# Designing a minibinder against an ABC transporter domain-containing protein

The target is an ABC transporter domain-containing protein, and the sequence used here may be just one domain of it. The site of interest consists mostly of loops, with some helical residues, and mixes hydrophobic, polar and charged side chains.

Target sequence: MRLRRHRRGPRSVRRSSARSCARHRGRNGVGKSTLMKALAGQLPLTSGDIEWKGQALGDRPLHARLGLGIAFAPQENVVFGELTVADNLWLHLDDRKAERYEEVFQHFPLLQRRLAQRAGSLSGGERKLLSFARTMGLQARLSMLDEPTEGVQPENIDRMAAMVNRRKAAGDSFIIVEQNLEFVAAFADSVLVLDHGEVVLQGSFAALGRERIEQHMVV

The binder is a helical minibinder of 68 residues.

Starting sequence: MSEEELKKLIFYREIVLLPIEQLEARAEGNPELQEFIAEQKQIFKEHPNSFDVLEQNVKLMIEMKKKV

The two are predicted to dock like this:
């Protein structure tokens, strides 16, 4: 997916297939959330367009984008608390084939052990993990994740990074908004650093280096 | 509407529409299922901002999906 700098008036965002990670920074950083929502189809575009594999996304709702291979996990722990963990995991699937989540359960055996448990009884970090796992079960070509590690225990953050890297090796792409540099460093090919809605740094992670990226994060 | 409330509402609406589409694919020749689907769609239109209503609809659709 290719991103363009902000402009007034009509414009197009050219298609992209790059494996990338978006980096968020700033206390009033509404710009990243607005961009993520527009990419996910949660907000209408005010200008420009978004393409994925040669198809414009700008007028498609989120559920139609799943048919194009695009998945979204919002920052909020959006699970159905009155439903079981299993119901939440298979909600979006036509059948309940166990192989859909085999890799997920290898990385997160807690979820497998609690399949019959009500999702509302999970901790905030465990609900984040359930949301992440559900997104992985979509097996989307592009997964967009909004601060997936917030409130998650460090052991599970490491397992999330391992799963992201496994999916990248299989050819899938990610856009991840994060403030946790250790997590981002584990998988990021490229970064965008936003400050008050403006891009203040962008490029490949390797070319920029961790120290330079971290300096923009501390300020 | 707050940004947080908007995110939750949009996500809930999108998640609920997936089971409806799956049920529609199974609804040919089943007028009871067709009527159920039409009722759920109307409820989404009438109550776009109620998480409790949306969650109850998801429960009903999952139960219906298990039957068909």
């Amino acid at each position: 997916m290719r991103l363009r700098r902000h402009r007034r008036g009509p414009r197009s965002v050219r298609r992209s297939s790059a494996r990338s990670c978006a980096r968020h920074r700033g206390r009033n950083g509404v710009g990243k959330s607005t961009l993520m929502k527009a990419l996910a189809g949660q907000l209408p575009l005010t200008s420009g367009d978004i393409e994925w594999k040669g198809q414009a996304l700008g007028d498609r709702p989120l559920h139609a984008r799943l048919g194009l291979g695009i998945a979204f996990a919002p920052q909020e722990n959006v699970v159905f608390g009155e439903l079981t963990v299993a119901d939440n995991l298979w909600l979006h699937l036509d059948d309940r084939k166990a192989e859909r989540y085999e890799e997920v359960f290898q990385h997160f055996p807690l979820l497998q052990r609690r399949l019959a448990q009500r999702a509302g009884s999970l901790s905030g970090g465990e609900r984040k993990l359930l949301s992440f796992a559900r997104t992985m079960g979509l097996q989307a070509r592009l997964s967009m994740l909004d601060e997936p590690t917030e409130g998650v225990q460090p052991e599970n953050i490491d397992r999330m990074a391992a799963m992201v890297n496994r999916r990248k090796a299989a050819g899938d792409s990610f856009i991840i908004v994060e403030q946790n540099l250790e997590f981002v460093a584990a998988f990021a090919d490229s970064v965008l650093v936003l400050d008050h809605g403006e891009v203040v740094l962008q490029g490949s992670f390797a070319a920029l280096g961790r120290e330079r990226i971290e300096q923009h994060m501390v300020v | 509407m707050s940004e947080e409330e908007l995110k939750k509402l949009i996500f809930y609406r999108e998640i609920v529409l997936l089971p409806i589409e799956q049920l529609e694919a199974r609804a040919e020749g089943n007028p009871e299922l067709q009527e159920f689907i039409a009722e759920q769609k109307q409820i989404f239109k009438e109550h776009p901002n109620s998480f409790d209503v949306l969650e109850q609809n998801v429960k009903l659709m999952i139960e219906m999906k298990k039957k068909v």

All structures and binding outcomes described here are computed rather than measured. Each variant is made from the best design so far and compared with it. At first this is the starting design, which the model cannot place reliably on the target.

## E14->N

Once E14->N is introduced, the binder is predicted to hold the target more loosely. The mutation shortens a side chain in binder helix 1 and removes its negative charge. Neither version has a reliable placement, so contacts cannot explain the loss, and E14 stays.

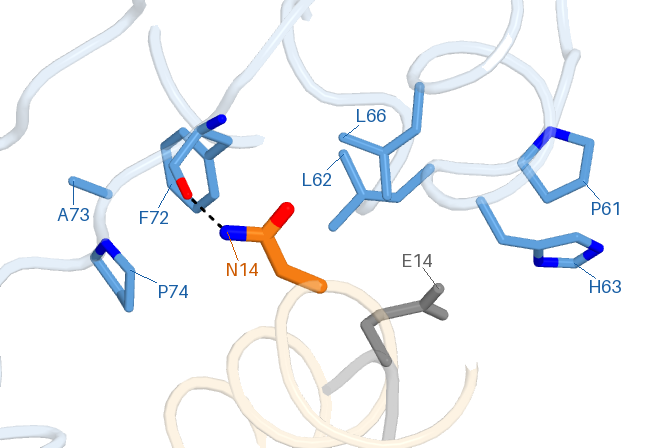
E14->N is shown with the old side chain in gray, the new one in orange and target residues, including L62, H63 and L66, in blue. Throughout, dashed lines are the polar contacts of just the one model drawn; only those that persist from model to model count as bonds in the text.

## L18->E + Q22->I

Following L18->E + Q22->I, the target is expected to be bound less well. Helix 1 trades a hydrophobic side chain for an acid, and a polar one for a hydrophobic one a turn later. The binding geometry remains uncertain, and the pair is dropped.

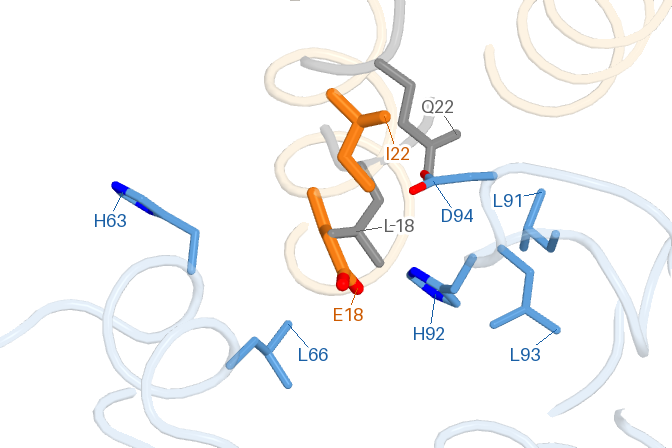
L18->E + Q22->I is shown with target residues including H63, L66, H92 and D94.

## E55->D

For E55->D, the model expects binding to fall. Aspartate keeps the charge at this helix 3 position but is one carbon shorter. Without a dependable complex the cause is unclear, and E55 is retained.

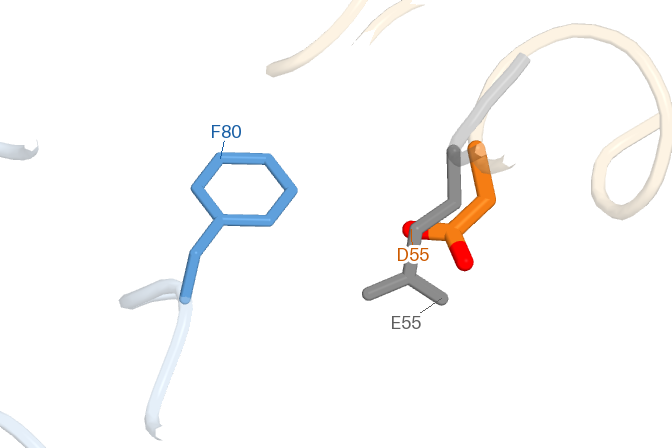
E55->D is shown with target F80, with the old binder overlaid on the new pose.

## E55->T

When binding is examined for E55->T, the prediction is rough parity with the best design so far. Again, no contacts can be trusted. Threonine is short and neutral, which suggests that length alone does not explain the aspartate result. The starting design stays.

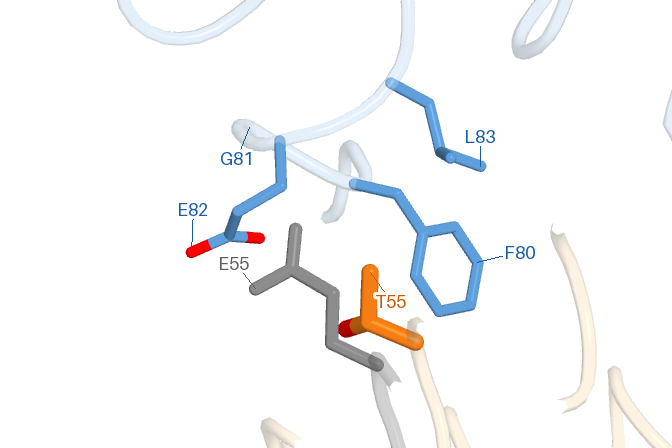
E55->T is shown with target F80, G81, E82 and L83.

## E14->Y + I62->D

Here E14->Y + I62->D lowers predicted binding. Helix 1 gains an aromatic ring, while helix 3 exchanges a hydrophobic residue for aspartate, generally a poor helix former. The model finds no convincing placement, neither mutation can be singled out, and both are discarded.

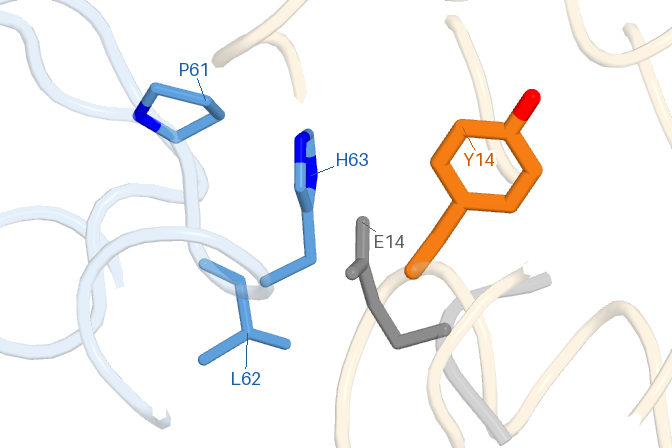
The E14->Y mutation of this pair is shown with target P61, L62 and H63.

## F11->A + Y12->F

After F11->A + Y12->F, the binder shows about the same computed affinity as the best design so far. Contacts can now be described: binder A11 rests against target P74, and binder F12 against target V78 and F80. These nonpolar pairings bring no clear advantage, so the variant is not kept.

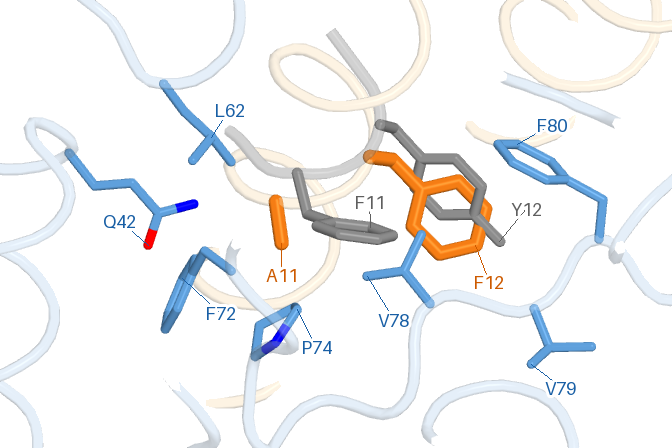
F11->A + Y12->F is shown with target residues including P74, V78 and F80.

## V58->E + K65->R

With V58->E + K65->R in place, the binder is modelled as binding more loosely. In helix 3, a small hydrophobic residue becomes acidic and one basic residue replaces another. No reliable complex is available to explain the result, and the starting design remains.

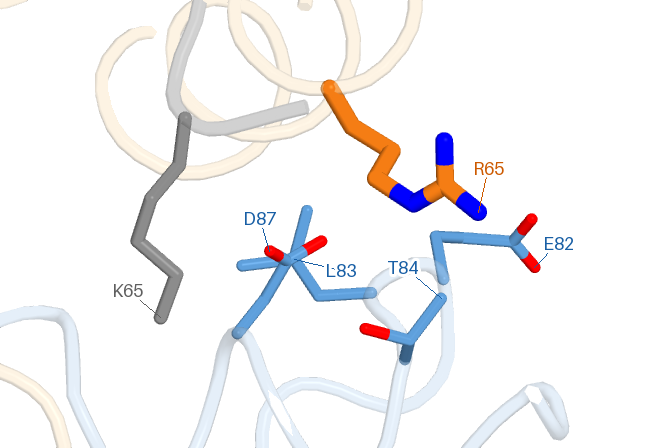
K65->R is shown with target E82, L83, T84 and D87, with the old binder overlaid on the new pose.

## K7->E + I15->N

Following K7->E + I15->N, the target is predicted to be bound far better, and the binder now has a defined placement. Binder N15 lies against target F80 and L91 and hydrogen-bonds to target H92, which an isoleucine side chain cannot do.

Binder E7 touches target K37, P74 and E76. An acid may suit the nearby lysine, but it also sits close to the negative charges of target E76 and D146. Either mutation or both could drive the gain, and both are carried forward.

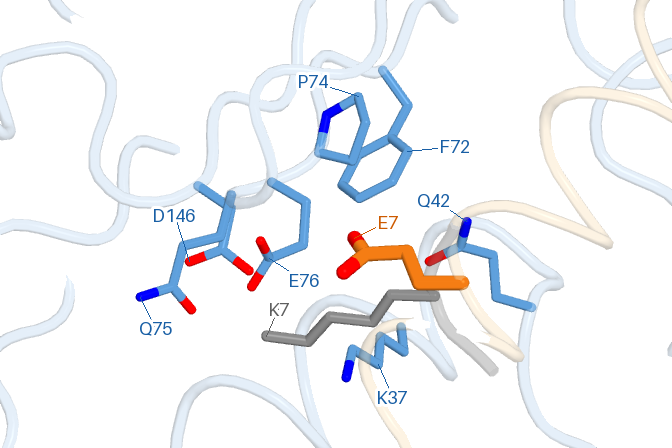
K7->E is shown with target residues including K37, P74, E76 and D146.

## F11->L + L17->N

For F11->L + L17->N, the model expects binding to fall sharply. Beforehand, binder F11 lies against target V78 and F80, and binder L17 against target H63. Afterwards, the binder can no longer be placed with confidence. Reduced hydrophobic contact is a plausible cause, though the two effects cannot be separated. Neither mutation is kept.

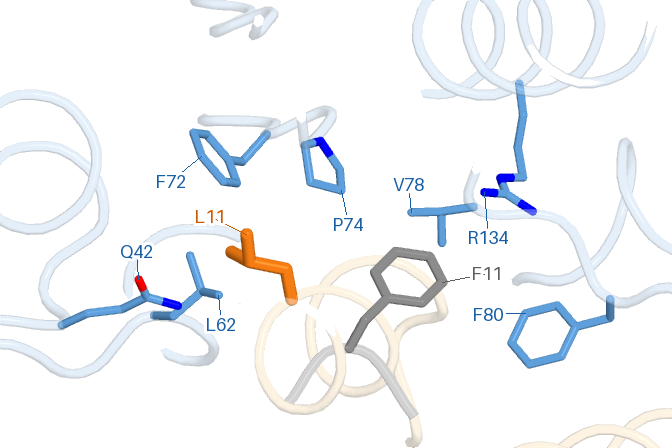
F11->L is shown with target residues including V78, F80 and R134.

## E21->K

When binding is examined for E21->K, the result is a large predicted gain. Binder E21 hydrogen-bonds to target H63, whereas K21 simply rests against it.

Other contacts shift along helix 1. Binder E14 gains a salt bridge with target R65, and binder K8 and L18 reach target N77 and L62, respectively. Binder E7 moves away from the like-charged target E76, while binder E3 loses its salt bridge with target K37. The benefit may therefore come from how the whole helix settles. K21 is carried forward.

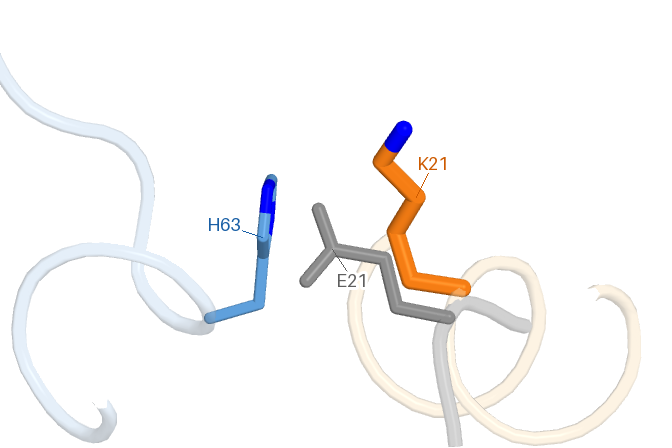
E21->K is shown with target H63.

## P19->H

Here P19->H raises predicted binding. Binder P19 has no consistent target contact, while H19 hydrogen-bonds to the backbone of target L91. Removing proline may also let helix 1 form more regularly.

These benefits apparently outweigh the lost contacts of binder K8 with target N77 and binder I62 with target D87, along with a lost hydrogen bond from binder Q22 to the target H92 backbone. This variant becomes the best design so far.

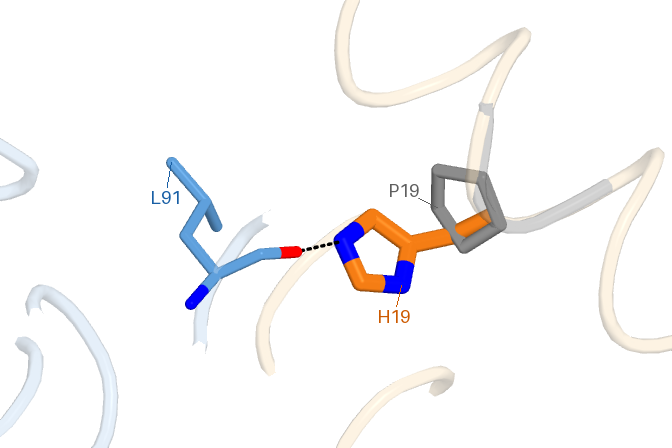
P19->H is shown with target L91.

## E14->Q + N15->E

After E14->Q + N15->E, the binder shows a large loss in computed affinity. Binder Q14 still touches target L62 but, being neutral, loses the salt bridge with target R65. Binder E15 keeps the hydrogen bond to target H92, yet places a charge against the hydrophobic target F80 and L91. Either change could be costly.

Among other shifts, binder L18 loses target L62 and L66, and binder F11 loses target R134. The pair is dropped.

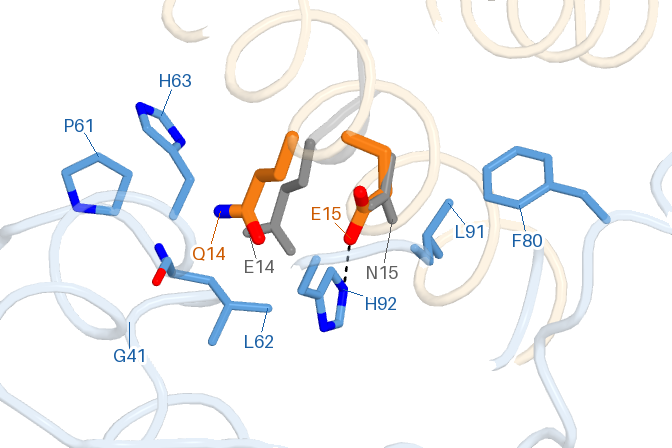
E14->Q + N15->E is shown with target residues including L62, F80, L91 and H92.

## Y12->L

Once Y12->L is made, the binder is predicted to hold the target more loosely. Binder Y12 spans target V78 and F80, whereas leucine reaches only F80. Binder F11 also loses contact with target R134. A broad aromatic ring probably covers this patch better, and Y12 stays.

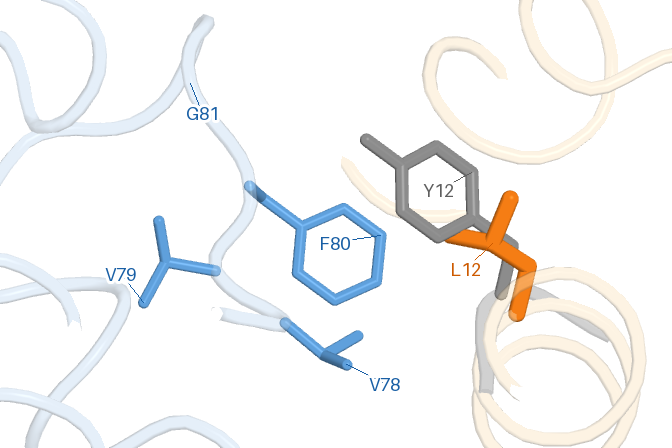
Y12->L is shown with target V78, V79, F80 and G81.

## K21->S

Following K21->S, the target is expected to be bound about as well as before. Serine only grazes target H63, where lysine makes fuller contact. Binder E3 regains its salt bridge with target K37, while binder E7 approaches the like-charged target D146.

This tolerance suggests that the earlier gain at position 21 owes more to removing glutamate than to adding lysine. K21 is retained.

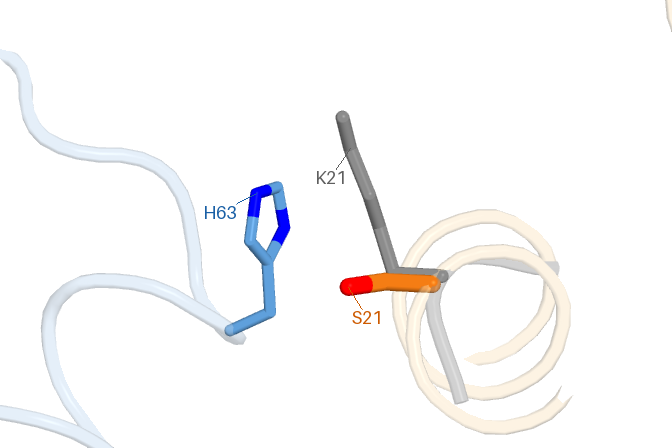
K21->S is shown with target H63.

## R26->K + E55->D

For R26->K + E55->D, the model expects binding to fall. Binder K26 preserves the salt bridge with target D94 but loses arginine's hydrogen bond to that residue's backbone, and binder Q22 loses contact with D94. Binder D55 still touches target F80 and E82 and bonds to the G81 backbone, but loses the bond to the E82 backbone.

Both mutations conserve charge, so reach and hydrogen-bond geometry probably matter. E55->D alone is also unfavorable in the starting design, but its share here is unknown. The pair is discarded.

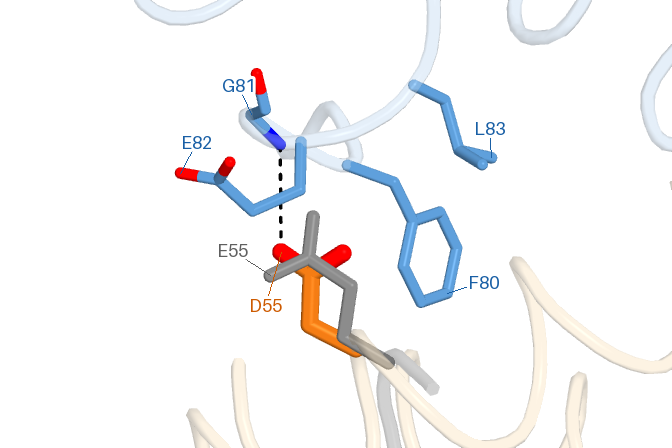
E55->D is shown with target F80, G81, E82 and L83.

## E14->Y

When binding is examined for E14->Y, the result is a predicted loss. Tyrosine keeps contact with target L62 and adds target H63 and H92, but gives up the salt bridge with target R65. Binder L18 also loses target L62, H63 and L66, suggesting that the bulky ring displaces a useful neighbor. E14 stays.

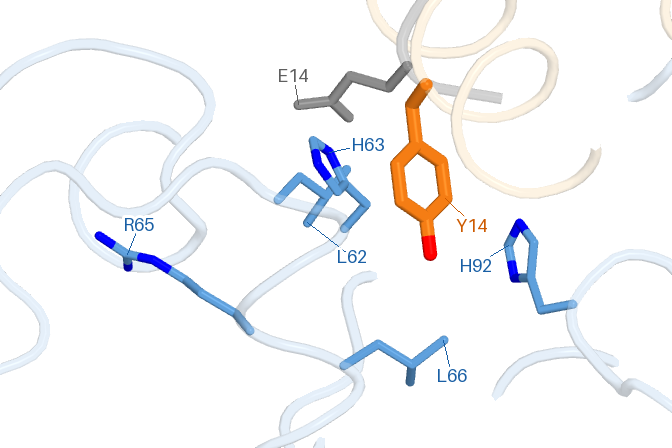
E14->Y is shown with target L62, H63, R65, L66 and H92.

## The final design

The best design overall carries K7->E + I15->N + P19->H + E21->K. It is predicted to bind far better than the starting design, and its interface is modelled with confidence.

Final sequence: MSEEELEKLIFYRENVLLHIKQLEARAEGNPELQEFIAEQKQIFKEHPNSFDVLEQNVKLMIEMKKKV

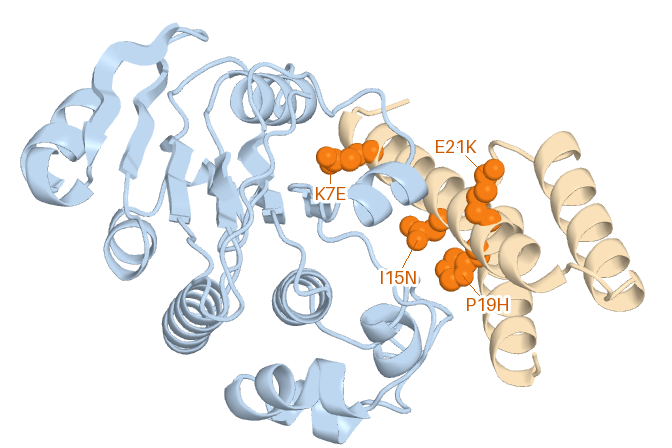
The whole final complex is shown with the target in pale blue, the binder in pale orange and the side chains that differ from the start as orange spheres.

## What this target wants from a binder

The predictions favor an interface carried mainly by binder helix 1. Aromatic residues at binder positions 11 and 12 cover target V78 and F80, while leucine at 18 meets target L62, H63, L66 and H92. From helix 3, binder V58 adds hydrophobic contact with target F80.

Around this core, they favor well-placed polar groups on the binder: glutamate at 14 for target R65, neutral asparagine at 15 for target H92, and histidine at 19 for the target L91 backbone. Binder R26 engages target D94, binder E55 reaches the backbone of target G81 and E82, and binder E7 bonds to the target E76 backbone in the final complex. The evidence for binder positions 7, 11, 15, 18, 26 and 58 is less direct, because they change only in pairs.

In this binding arrangement, the predictions argue against proline at binder position 19 and glutamate at 21, where lysine and serine serve about equally. They also disfavor replacing the central aromatics with leucine, giving up the acid at 14, and making charge-conserving swaps that sacrifice hydrogen bonds to the target backbone.